Designing a minibinder against a Nematocida Fes1 domain protein

The target is a nucleotide exchange factor Fes1 domain-containing protein from Nematocida, possibly just one domain of it.

Target sequence: MEEKNIEYDKEMAEIFVDPYKYAVTVHISNIKSPNNTVEIKKEYIEGLETILVKQDISTAASIFKMLGDCTDLISVPGVEDDVCRMLGYIAQNVEPVAKELLRCGVVKKCMDLYKDKPEAVNGIVFLFTILNNTLSDFSAEIKASGEDPSIISQISKDGPHITSKSQERLAEIIKSLAK

Starting sequence of the 68-residue minibinder: MKKLTEEELFRILKKLEKLMFEVKDIYKELAKKGGNSESLELVKEIYESLQDAYIEVFRAIVQVRRSQ

The target's site runs from Met12 and Ile15, through a loop containing Phe16 and Val17, along a helix bearing Pro19, Tyr20 and Tyr22, to a helical stretch with Glu43, Tyr44, Glu46 and Thr50. The binder covers it with two helices. All structures and binding effects here are computed, not measured. Substituted residues always belong to the binder, and the partners they touch belong to the target.

Trial 1 changes Arg59 to Leu in the second helix, where the arginine forms a salt bridge with Glu43 and rests against Tyr44. Incorporating leucine is predicted to reduce affinity sharply. It still meets Tyr44 but cannot pair with Glu43, suggesting that greasy contact alone is insufficient here.

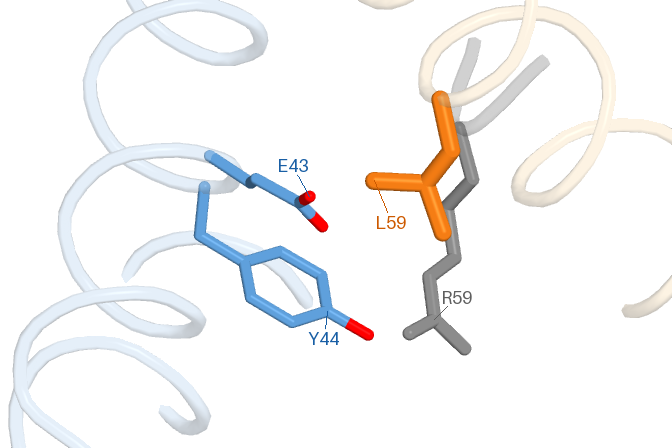
Arg59 to Leu, with the old side chain gray, the new one orange, and target Glu43 and Tyr44 blue. Dashes in these pictures mark polar contacts in a single prediction; the text follows the consensus of the predictions, so the two can differ.

Trial 2 combines Arg59 to Phe with Glu17 to Ile, replacing a first-helix residue that hydrogen-bonds to Tyr20. With both, the modelled binder appears to bind much less tightly. No reliable pose emerges, so the loss of polar partners is only a possible cause.

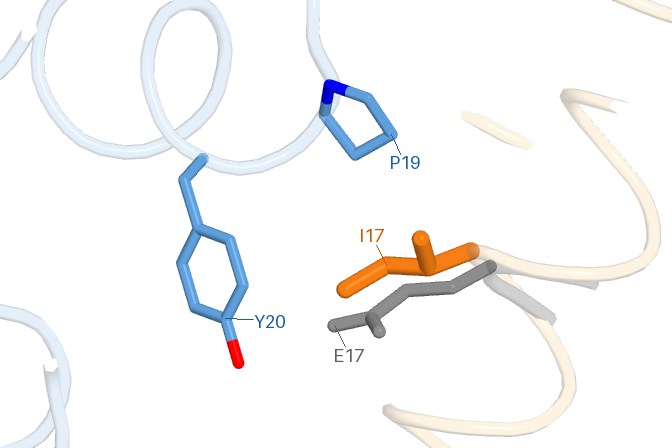
Glu17 to Ile near target Pro19 and Tyr20, overlaid on the earlier pose.

Trial 3 changes Gln51 to Phe, midway along the second helix. The glutamine hydrogen-bonds to the Ile15 backbone and touches Tyr22. Against the best design so far, the variant loses heavily on predicted affinity. Its placement is uncertain, but a bulky ring may fit poorly so near the target's backbone.

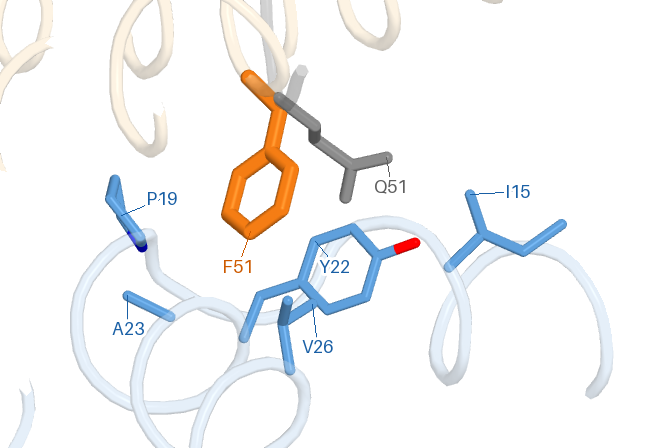
Gln51 to Phe beside target Ile15, Pro19 and Tyr22.

Trial 4 makes Glu17 to Ser and Lys44 to Leu, at positions touching Tyr20 and Ile15 respectively. The thing to know about this pair is that it greatly weakens the computed interaction. Ser17 only grazes Pro19, and Leu44 lies against Phe16. Losing the Tyr20 hydrogen bond may matter, though neither substitution is tested alone.

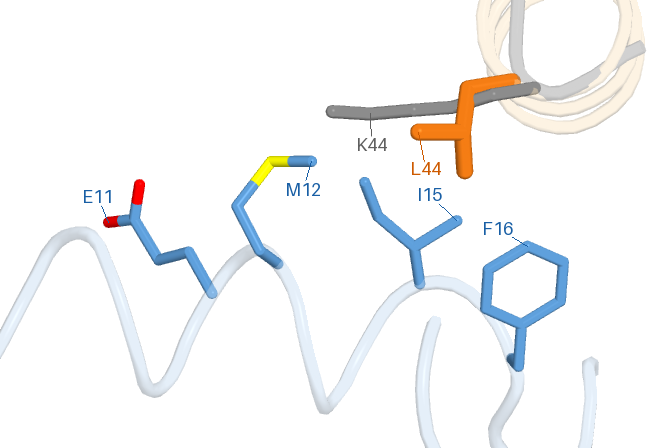
Lys44 to Leu near target Ile15 and Phe16.

Trial 5 joins Tyr47 to His, Asp52 to Glu and Arg59 to Leu. Tyr47 touches Phe16 and hydrogen-bonds to the Val17 backbone, while Asp52 skims Tyr22. Applied to the best design so far, the set strongly disfavors predicted binding. The binder shifts, and none of the new residues holds a stable contact. Leu59, already costly alone, could account for the decline.

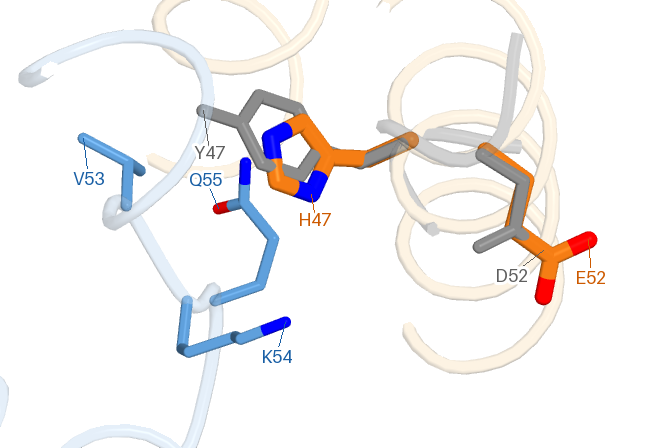
Tyr47 to His and Asp52 to Glu with target Val53, Lys54 and Gln55, the old binder overlaid on the new pose.

Trial 6 makes Glu48 to Lys and Tyr54 to Met. Glu48 has no lasting partner, and Tyr54 sits against Pro19 and Ala23. The predicted affinity conferred by the pair exceeds that of the best design so far, and both are carried forward. Lys48 also lacks a partner, while Met54 lies on Pro19 and Tyr20. Binder Asp52 and Arg59 gain hydrogen bonds to Tyr22 and Tyr44 respectively, although binder Phe21 leaves Pro19. Flexible methionine may let the helix settle, or lysine may suit the acidic target from a distance.

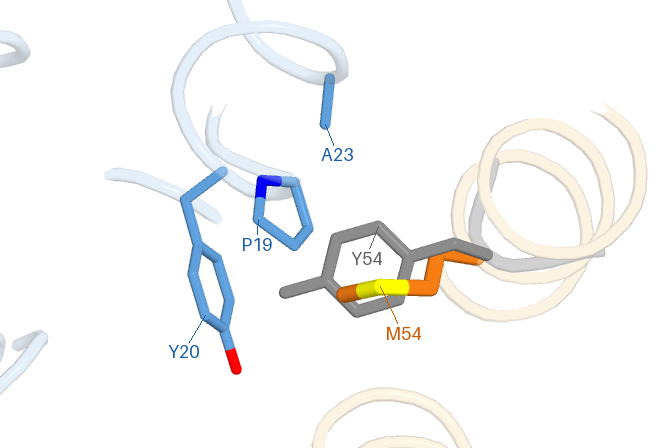
Tyr54 to Met beside target Pro19, Tyr20 and Ala23.

Trial 7 makes Leu13 to Phe, Ile55 to Trp and Gln63 to Lys. Leu13 brushes Tyr20 and Gln63 brushes Glu43, whereas Ile55 nestles among Tyr22, Ala23, Val26 and His27. Incorporating all three is expected to reduce affinity severely. There is no dependable pose, but tryptophan may be too large for that space.

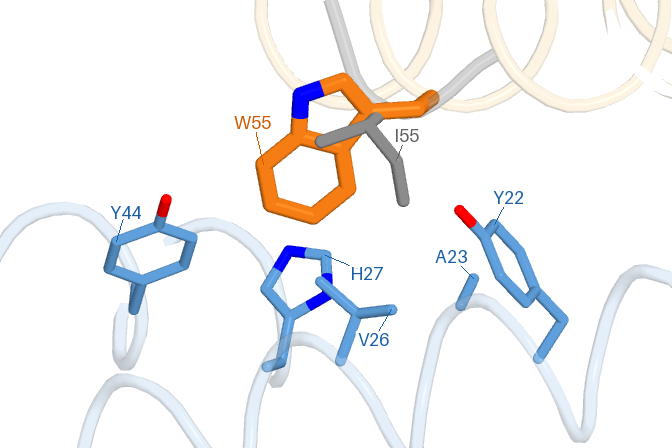
Ile55 to Trp among target Tyr22, Ala23, Val26 and His27.

Trial 8 makes Lys28 to Ile, Tyr47 to Phe and Gln51 to Leu. Lys28 touches Met12, and both of the others now hydrogen-bond to the Val17 backbone. With these substitutions, the modelled binder appears to bind less tightly. Ile28 loses steady contact, Phe47 meets Met12, Ile15 and Phe16, and Leu51 meets Ile15, Pro19 and Tyr22. The added nonpolar contact may not repay the lost backbone bonds.

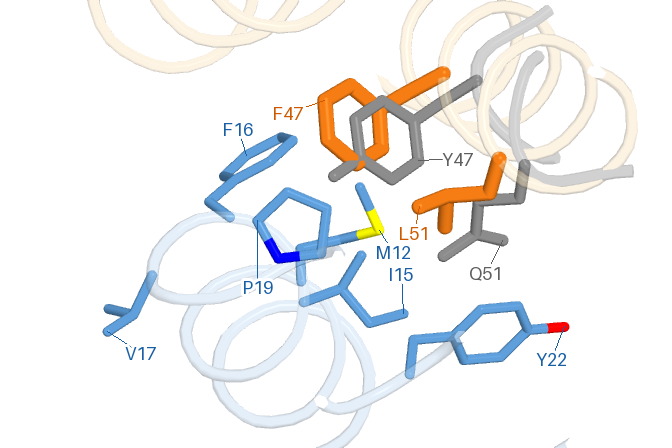
Tyr47 to Phe and Gln51 to Leu around target Ile15, Phe16, Val17 and Tyr22.

Trial 9 makes Lys28 to Leu, Arg59 to Met and Gln63 to Lys, altering the Met12 contact and those around Glu43 and Tyr44. Against the best design so far, this variant loses badly on computed affinity. Leu28 keeps Met12, and Lys63 finds no stable partner. Met59 touches Glu43 and Tyr44 without arginine's salt bridge or hydrogen bond, a plausible source of the loss.

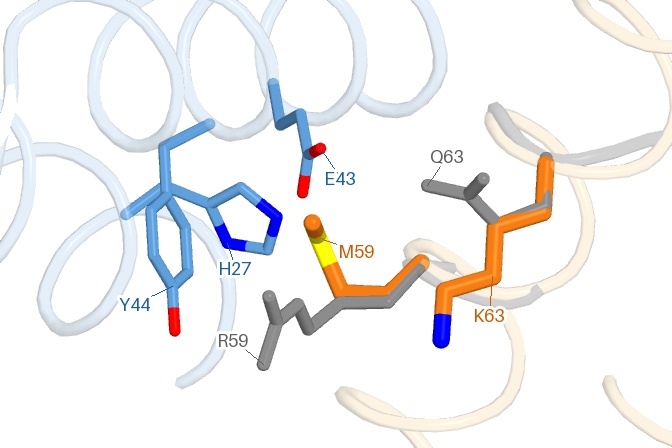
Arg59 to Met and Gln63 to Lys near target His27, Glu43 and Tyr44.

Trial 10 changes Gln51 to Asn, shortening the side chain that meets Val17 and Tyr22. This substitution strengthens the predicted interaction and is kept. Asn51 preserves both contacts, including the backbone hydrogen bond, and adds Pro19. The shorter amide probably offers the same chemistry with a snugger fit.

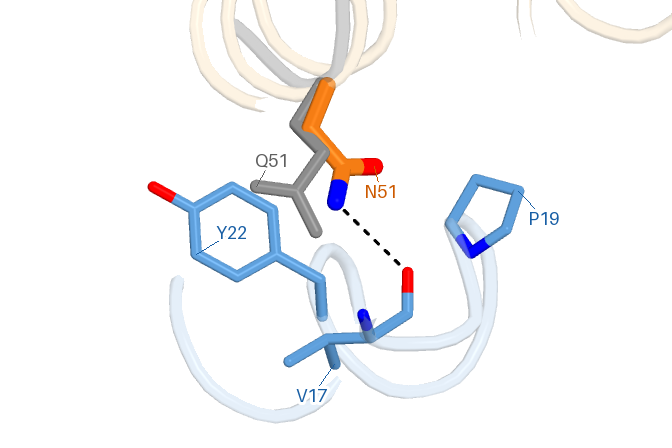
Gln51 to Asn beside target Val17, Pro19 and Tyr22.

Trial 11 repeats Tyr47 to His, Asp52 to Glu and Arg59 to Leu, whose original residues now hydrogen-bond to Val17, Tyr22 and Tyr44 respectively. Applied to the best design so far, the trio again strongly disfavors predicted binding. No trustworthy pose results, though Leu59 remains a suspect.

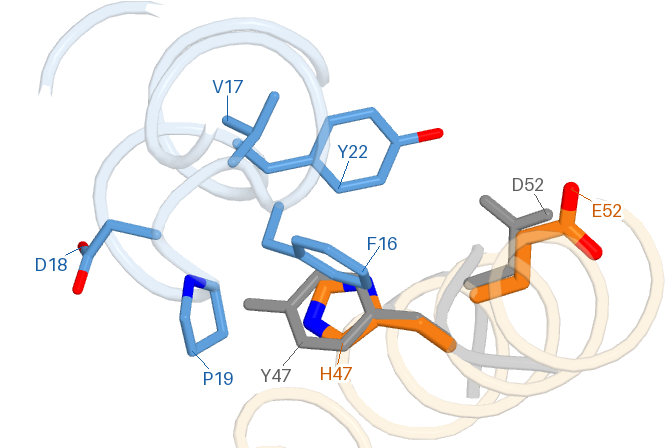
Tyr47 to His and Asp52 to Glu near target Phe16, Val17 and Tyr22, overlaid on the earlier pose.

Trial 12 makes Asn51 to Val, Arg59 to Lys and Ile61 to Thr. The first two supply polar bonds to Val17, Glu43 and Tyr44, and Ile61 touches Thr50. The resulting predicted affinity trails that of the best design so far. Val51 keeps Pro19 and Tyr22, Lys59 keeps Tyr44 and Thr61 keeps Thr50, but those polar bonds vanish. Positive charge alone may not replace arginine's reach and shape.

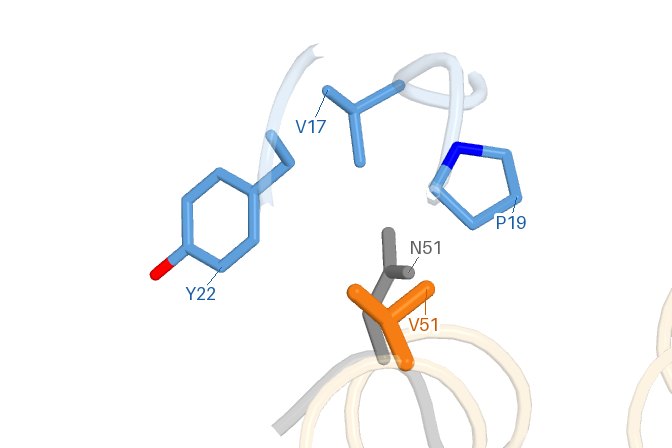
Asn51 to Val beside target Val17, Pro19 and Tyr22.

Trial 13 pairs Tyr47 to His, at the Phe16 and Val17 contact, with Met54 to Phe, over Pro19 and Tyr20. Incorporating both is predicted to leave affinity about the same, and neither is kept. His47 retains Phe16 without the backbone bond, and Phe54 keeps methionine's partners. That bond may be dispensable, unless the two changes offset each other.

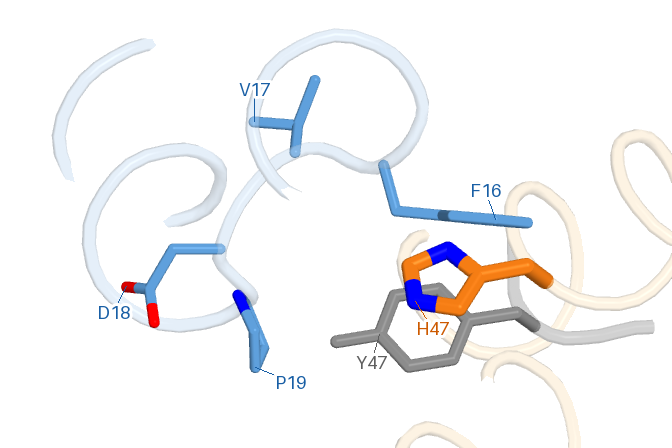
Tyr47 to His beside target Phe16 and Val17.

Trial 14 makes Phe10 to Trp, Met20 to Ala and Ile55 to Val. In the first helix, Phe10 now just reaches Thr50 and Met20 rests on Pro19, while in the second, Ile55 meets Tyr22, Ala23 and Val26. With these substitutions, the modelled binder appears to bind more tightly, and all are carried forward. Trp10 lies against Thr50 and Lys54, Ala20 scarcely reaches Pro19, and Val55 keeps isoleucine's partners. The broader ring may cover the site's edge better, but the credit cannot be divided.

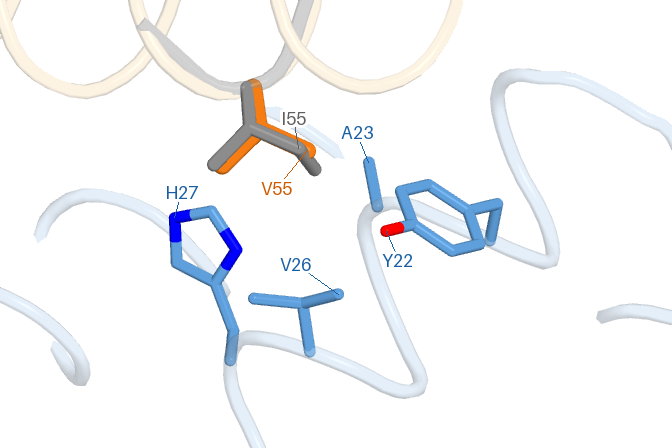
Ile55 to Val among target Tyr22, Ala23 and Val26.

Trial 15 makes Lys28 to Met and Arg66 to Glu. Lys28 now touches Tyr8, and Arg66, near the binder's end, forms salt bridges with Glu39, Glu43 and Glu46. Against the best design so far, the variant loses on predicted affinity. Met28 touches Tyr8 and Met12, while Glu66 puts negative charge beside Glu43 and Glu46, making repulsion the likely problem.

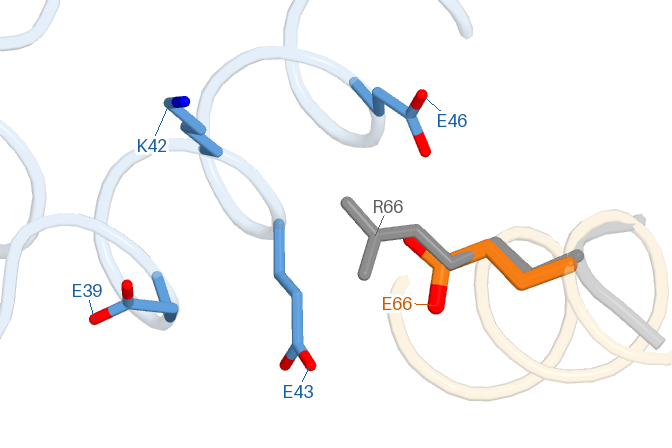
Arg66 to Glu near target Glu39, Lys42, Glu43 and Glu46.

Trial 16 makes Leu13 to Met and Val62 to Thr. Leu13 grazes Tyr20, and Val62 leans on Glu46. Together, the substitutions greatly weaken the computed interaction. Both keep their partners, so their own contacts do not explain the drop. Elsewhere, binder Asp52, Met54 and Phe58 lose packing against Tyr22, Tyr20 and Thr50 respectively, which may contribute.

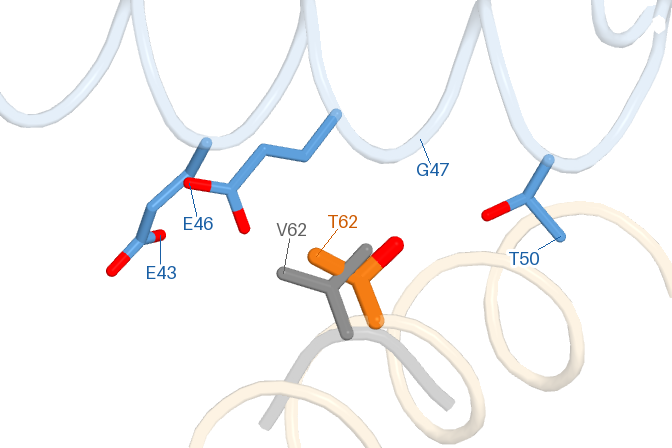
Val62 to Thr near target Glu46, Gly47 and Thr50.

Trial 17 makes Tyr47 to Phe, Arg59 to Leu and Arg66 to Tyr, replacing partners of the Val17 backbone, Tyr44 and the glutamate cluster. Applied to the best design so far, the set strongly disfavors predicted binding. The pose is unresolved, but removing both arginines from an acidic surface is a plausible cause.

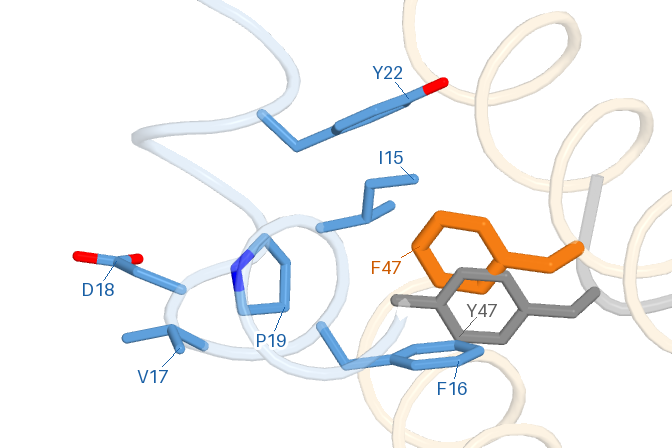
Tyr47 to Phe near target Phe16, Val17 and Asp18.

The best design overall comes from trial 14 and is predicted to bind far better than the start. It carries Phe10 to Trp, Met20 to Ala, Glu48 to Lys, Gln51 to Asn, Tyr54 to Met and Ile55 to Val.

Final sequence: MKKLTEEELWRILKKLEKLAFEVKDIYKELAKKGGNSESLELVKEIYKSLNDAMVEVFRAIVQVRRSQ

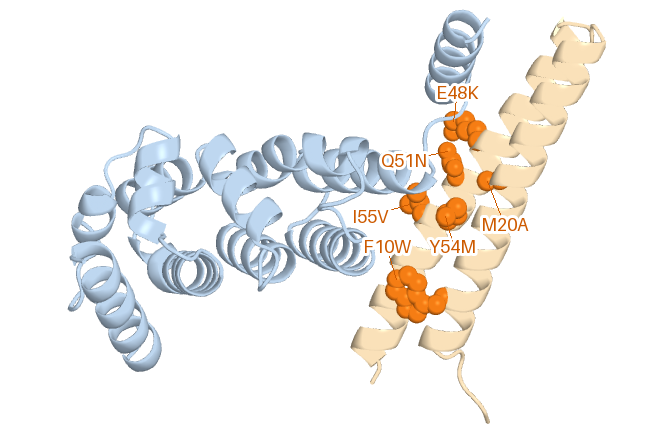
The final complex, with the target pale blue, the binder pale orange and side chains that differ from the start as orange spheres.

The predictions favor a second helix that mixes polar anchors with modest hydrophobic side chains. The clearest evidence, from single substitutions, supports a short amide at binder position 51 for the target's Val17 backbone, and arginine at 59 beside target Glu43 and Tyr44, although only its Tyr44 contacts persist in the final model. Combined substitutions suggest arginine at 66 for the glutamate cluster, methionine or perhaps phenylalanine at 54, and valine at 55 and 62. The favored design also places a ring at 47 against Phe16, tryptophan at 10 against Thr50 and Lys54, and glutamate at 17 against Tyr20. Binder Phe58 packs centrally but is never varied.

The predictions argue against nonpolar replacements at binder positions 51 and 59 and, less certainly, against great bulk at 55, a polar group at 62 and negative charge at 66.